# A minibinder against a Streptomyces DUF6221 family protein

## The starting design

The starting design is a helical minibinder of 82 residues that sits against a stretch of loops on a DUF6221 family protein from Streptomyces. All structures and binding outcomes described here come from computation, not from measurement.

Target sequence: MTLRLVEFLRARLTEDAERQKNPLTAWHGRDCESVPDVLYPDREPGACDCGIPERLLAEVEAKRRMVEESWGGPDHEDMWEHHLRLLALPYVGHEDYIEEWRP

Starting binder sequence: SPREEGKRGLKEFAKELAKLYSPSELKKIVAALEEFFEEAFEGDKKEAVEKYAEKLEGLGPAPSAALHILAQVMKYTGLANQ

Target residues are always labelled as such, and all others belong to the binder. Helix 4 runs along the middle of the site. At its start, P63 and the preceding A62 lie against target W27, S64 hydrogen bonds to the backbone of target A26 and H28, and A65 meets target L24 and T25. Further along, L67, H68, L70 and A71 cover target P23, V35, P36 and V38, while K75 forms a salt bridge with target D42.

On one flank, F13, E16 and L20 of helix 1 gather around target L24, whose backbone hydrogen bonds to Y21. On the other, helix 3 and the C-terminal loop reach target V38 through P41. Each variant is made from, and compared with, the working design, meaning the best one so far.

## Contacts with target L24 and V38 to Y40

L70->H has a strongly negative predicted effect. The leucine rests against target V38, whereas the histidine variant has no reliable modelled pose. A polar ring is probably a poor partner for the valine's methyl groups.

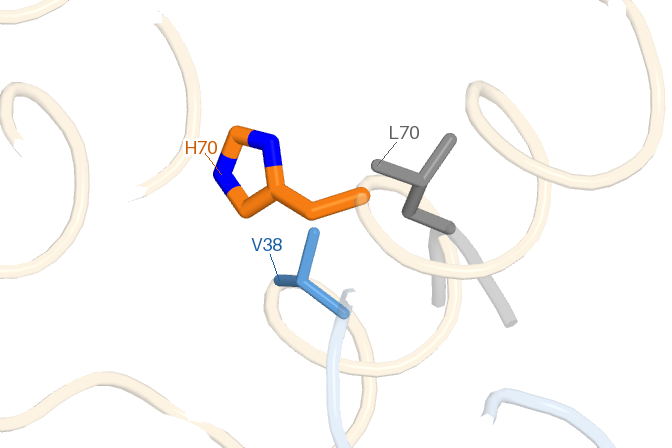
L70->H beside target V38, with the old side chain in gray, the new one in orange and target residues in blue. Each close-up shows one of several predicted models, with close polar atoms joined by dashes; the discussion ignores those that don't recur across predictions.

With L17->K, predicted affinity falls sharply. L17 only grazes target L24, yet the complex can no longer be modelled with confidence. The leucine may help hold helix 1 against the binder's core, where a charge would be costly.

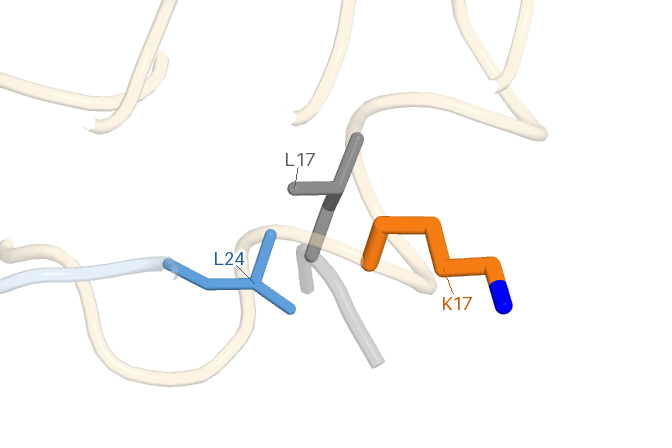
L17->K near target L24.

N81->Q leaves predicted affinity about level and is not kept. Both residues touch target L39 and Y40 and make a main-chain hydrogen bond with target L39, which needs no particular side chain. Elsewhere, the salt bridge from K75 to target D42 disappears at no evident cost.

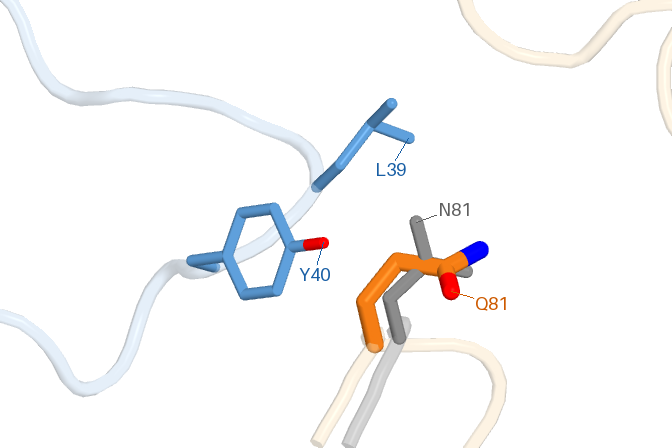
N81->Q with target L39 and Y40.

## The start of helix 4 and the target L24 patch

The modelled interface deteriorates severely with A65->Q + I69->V. Originally A65 fits against target L24 and T25, and I69 just brushes target L24; afterwards no dependable pose emerges. Crowding at 65 or looser packing at 69 could be responsible, and this variant cannot separate them.

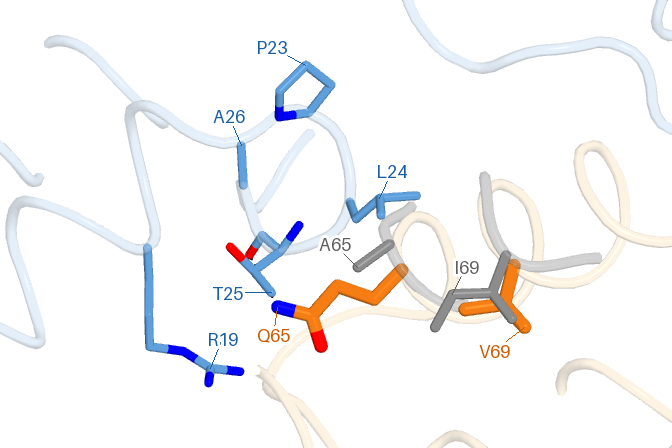
A65->Q + I69->V near target R19 and P23 through A26.

P63->F is expected to reduce affinity greatly. Proline contacts target W27 and R30, but phenylalanine keeps only the arginine. A62 also loses target W27, and new contacts, including P61 with that tryptophan and an E57 salt bridge to target R30, do not compensate. Proline's compact, rigid ring probably both starts the helix and seats this corner against the indole.

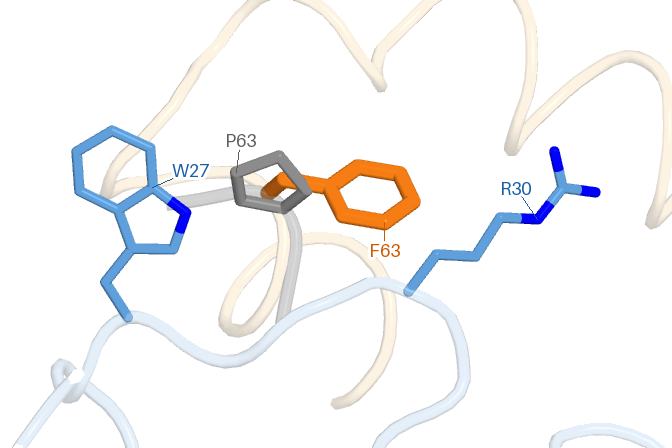
P63->F with target W27 and R30.

For F13->N, the predicted effect is heavily negative. The phenyl ring packs against target L24, and with asparagine the binder's placement becomes uncertain. A small polar amide presumably cannot supply the same hydrophobic cover, and may also weaken the binder's own core.

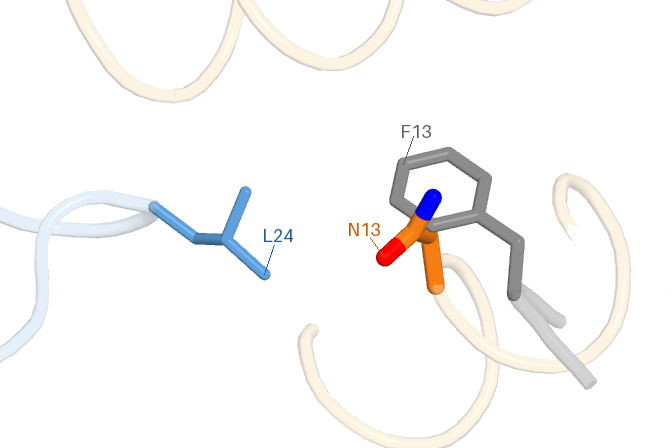
F13->N beside target L24.

Predicted affinity falls steeply with S64->Q. Serine hydrogen bonds to the backbone of target A26 and H28, while glutamine touches target H28 and V35 but makes neither bond. Its polar group likely sits too far out for a backbone that approaches this closely.

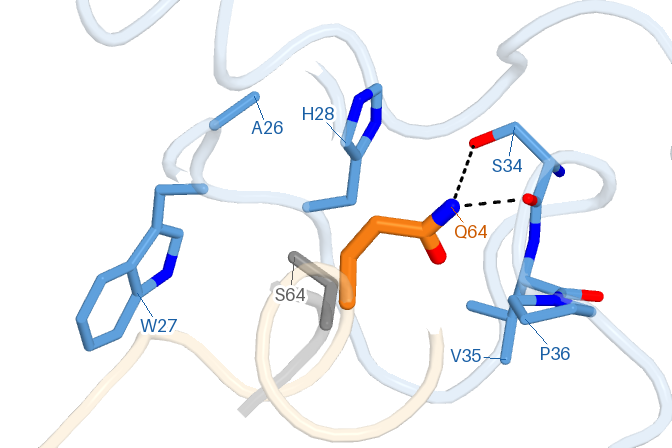
S64->Q among target A26 through H28 and S34 through P36.

A65->V makes the modelled interface deteriorate markedly. Valine retains the contacts with target L24 and T25 and adds target A26. However, P63 leaves target W27, E16 leaves target L24, and N81 loses its hydrogen bond to target L39, although E57 gains a salt bridge to target R30. Such scattered changes suggest that even a little extra bulk here shifts the whole binder.

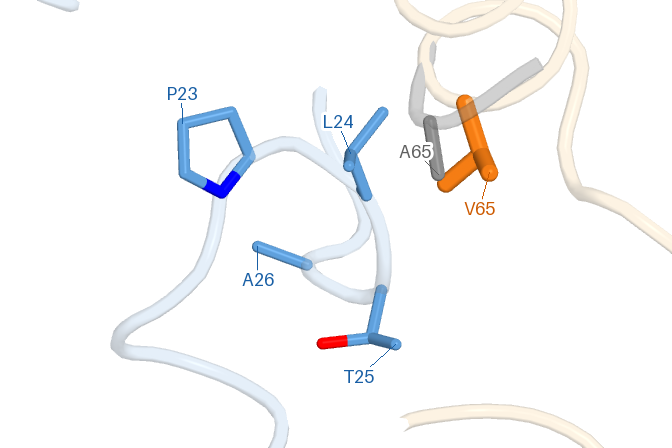
A65->V against target P23 through A26.

## Helix 3 and the face of helix 4

A48->V is expected to enhance affinity, and this variant becomes the working design. Neither residue at this helix 3 position touches the target consistently. Elsewhere, L20 gains target N22, K46 replaces K45 against target L39, E16 leaves target L24, and the salt bridge from K75 to target D42 is lost. Valine may adjust how the helices pack together, but the contacts do not establish why it helps.

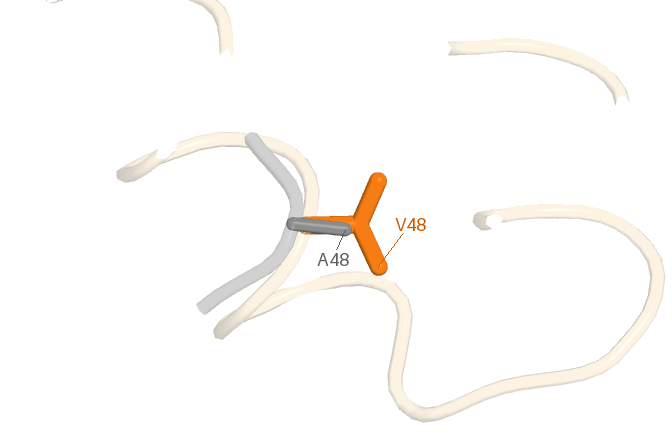
A48->V with the old binder laid onto the new pose and no target residue close enough to draw.

L67->A brings no appreciable change in predicted affinity, so leucine stays. In the working design it touches target V35, P36 and V38, while alanine reaches only the proline, and A71 loses target V38 as well. The leucine's broad contact therefore appears to contribute less than its size suggests.

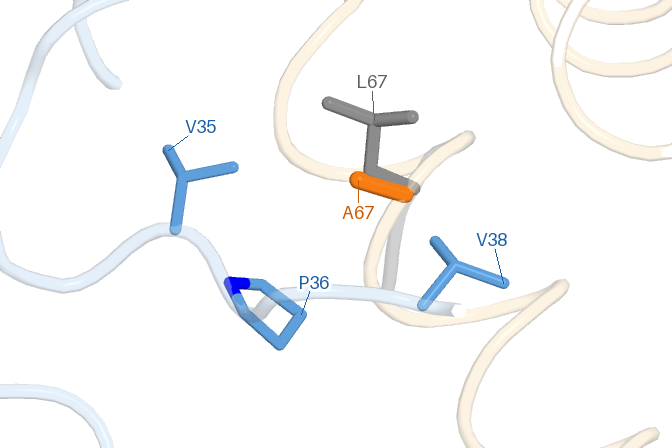
L67->A facing target V35, P36 and V38.

Y21->Q + A65->W has a severely negative predicted effect. Before the change, Y21 hydrogen bonds to the backbone of target L24 and lies on target T25, and A65 contacts both; afterwards the model finds no convincing arrangement. Tryptophan is probably too large for a spot that disfavors valine, though losing the tyrosine may also matter.

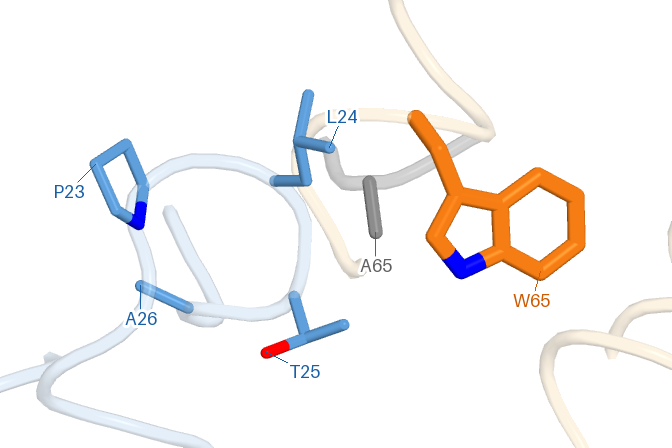
A65->W, one substitution of the pair, against target P23 through A26.

With A65->Q alone, predicted affinity falls. Glutamine keeps target L24 and T25, reaches target A26, and adds hydrogen bonds to the backbone of target T25 and A26. Meanwhile L20 loses target N22, Y21 loses its packing on target T25, and P63 loses target W27. The new bonds seem not to repay the displacement of these neighbors.

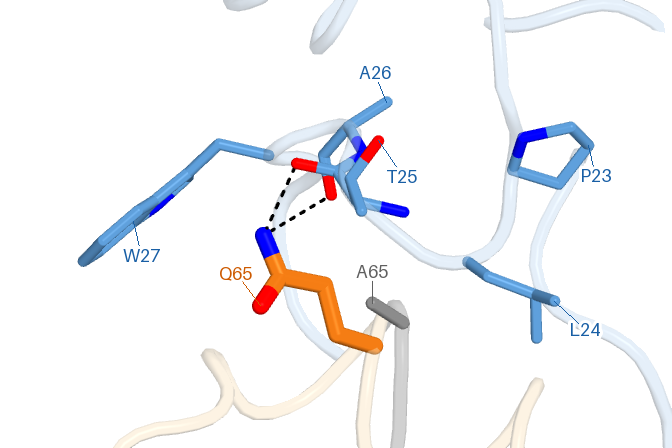
A65->Q alongside target P23 through W27.

The modelled interface deteriorates drastically under A65->L + L67->A. The original residues contact target L24 and T25 and target V35, P36 and V38, respectively, and the variant yields no trustworthy pose. Since L67->A alone is neutral on this same working design, leucine at 65 is the likelier cause, again pointing to a lack of room.

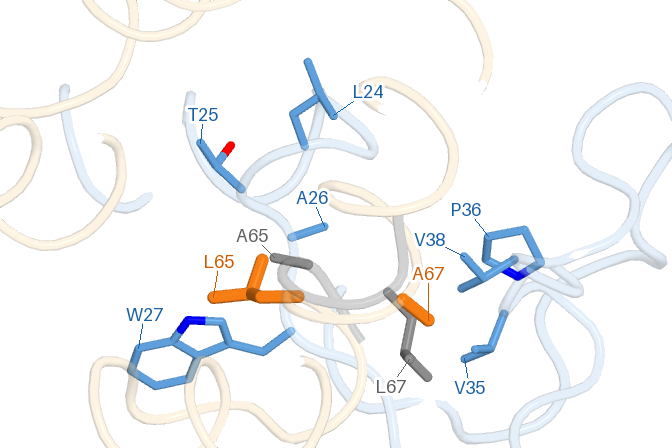
A65->L + L67->A near target L24 through W27, V35, P36 and V38.

With A62->S + H68->Q, the modelled interface improves, and both substitutions join V48 in the working design. Serine keeps the alanine's contact with target W27 and adds a hydrogen bond to the backbone of target A26. Glutamine preserves what histidine does in the preceding design, touching target P23 and P36 and hydrogen bonding to the backbone of target S34, and it also reaches target L24.

A small hydroxyl and a flexible amide both plausibly suit loops with exposed backbone groups. Neither substitution is tested alone, so the gain belongs to the pair.

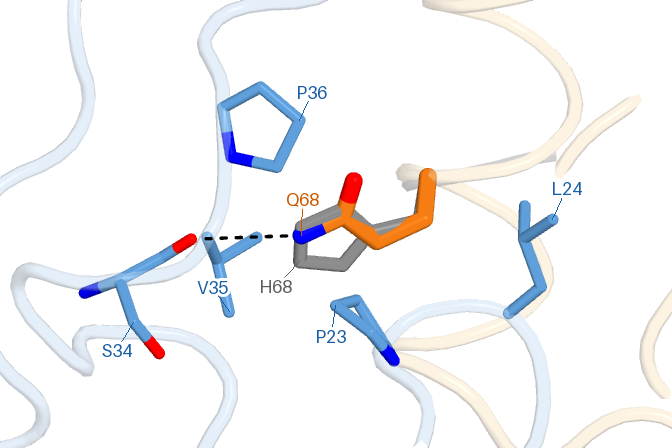
H68->Q, one substitution of the pair, among target P23, L24 and S34 through P36.

## Helices 1 and 2 and the C-terminal end of helix 4

R3->K leaves predicted affinity essentially unchanged and is not adopted. Neither side chain makes a lasting target contact from the start of helix 1, and the positive charge is conserved.

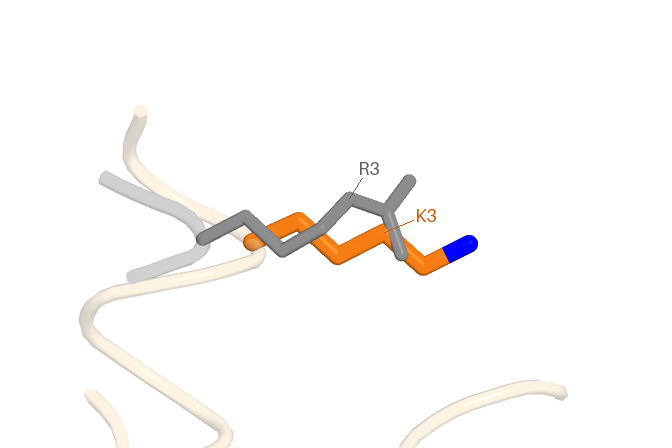
R3->K, with no target residue close enough to draw.

The predicted effect of G78->N is neutral, and the working design keeps glycine. This loop position has no stable target contact in either form. Asparagine can adopt some of the backbone shapes that glycine favors, which may explain the tolerance.

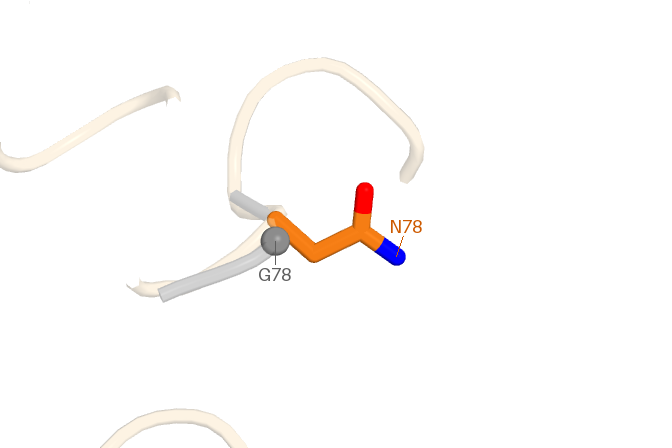
G78->N, with no target residue within drawing range.

For R8->Q + G78->N, the modelled interface is about as good as before, and the pair is not retained. Neither position engages the target before or after, although I69 now packs against target L24. The charge at position 8 appears dispensable.

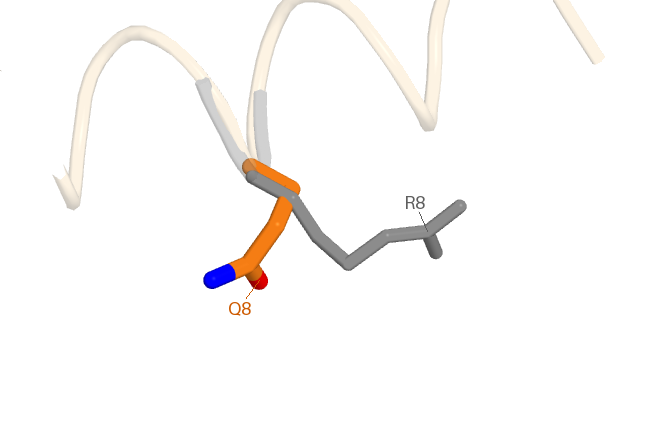
R8->Q, one substitution of the pair, with no target residue near enough to show.

L70->I + A71->L is expected to reduce affinity. Isoleucine only skims target V38, where leucine packs properly. The larger residue at 71 keeps target P36 and V38 and adds target P41, but L67 loses target V35 and M74 loses target L39. Branching at 70, bulk at 71, or both may unseat this end of the helix.

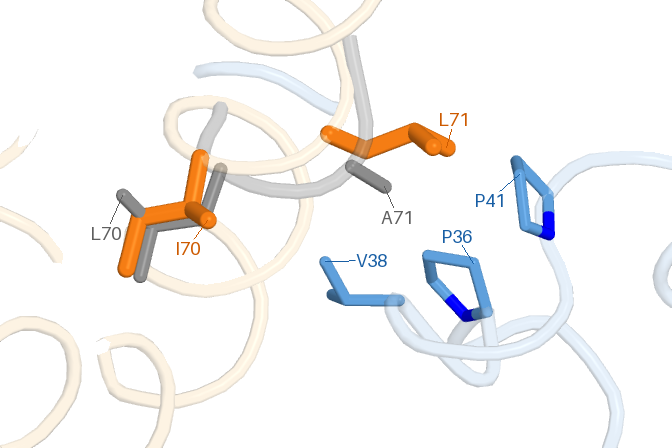
L70->I + A71->L with target P36, V38 and P41.

Predicted affinity holds steady with E35->Q + Y76->D, which is not carried forward. These positions in helices 2 and 4 make no persistent target contact with either set of residues, consistent with the tolerance of their altered charges.

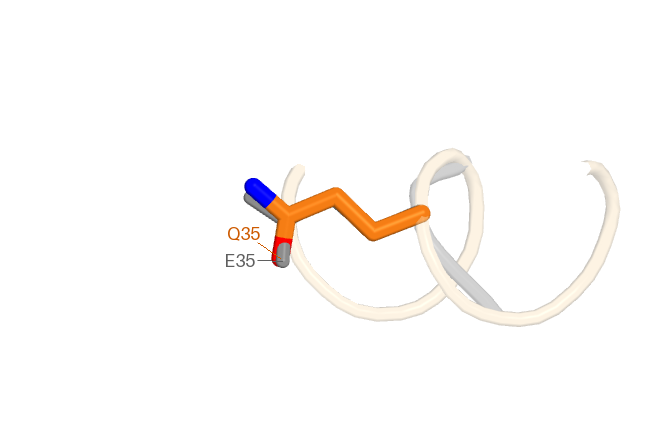
E35->Q, one substitution of the pair, with no target residue close enough to draw.

## The resulting complex

The best design overall carries A48->V + A62->S + H68->Q. Its predicted affinity is higher than that of the starting design, and its interface is modelled with confidence.

Final binder sequence: SPREEGKRGLKEFAKELAKLYSPSELKKIVAALEEFFEEAFEGDKKEVVEKYAEKLEGLGPSPSAALQILAQVMKYTGLANQ

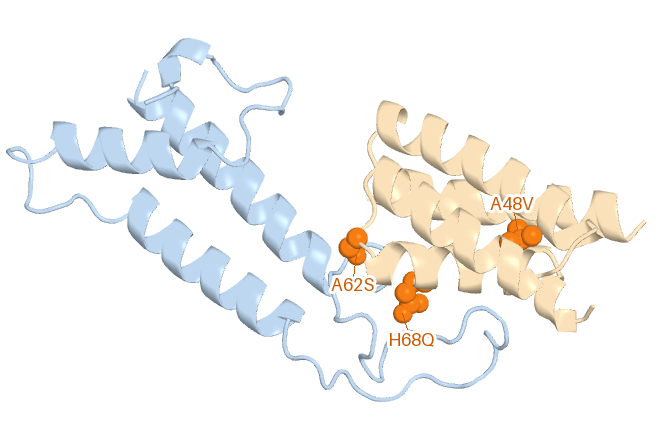
The whole final complex, with the target in pale blue, the binder in pale orange and side chains that differ from the start as orange spheres.

## What this target wants from a binder

The predictions favor hydrophobic cover for target L24 and V38, supplied by F13 and L70, with L17 probably supporting helix 1. Polar or charged replacements at these positions all fare badly. Y21 and A71 also sit in the interface, but are changed only in pairs, so their individual importance is uncertain.

Around target T25 through H28, the models favor small residues and a close fit: proline at 63 against target W27, serine at 64 for backbone hydrogen bonds, and alanine at 65. Every variant with a larger residue at these positions is predicted to bind less well, even when it adds contacts. Serine at 62 and glutamine at 68 are favored together, and valine at 48 seems to help indirectly.

The side chains at 67 and 81 allow some latitude, and the salt bridge to target D42 appears optional. Changes at 3, 8, 35, 76 and 78 offer no predicted gain. Above all, the predictions argue against crowding the start of helix 4 or putting polar groups in place of the hydrophobic anchors.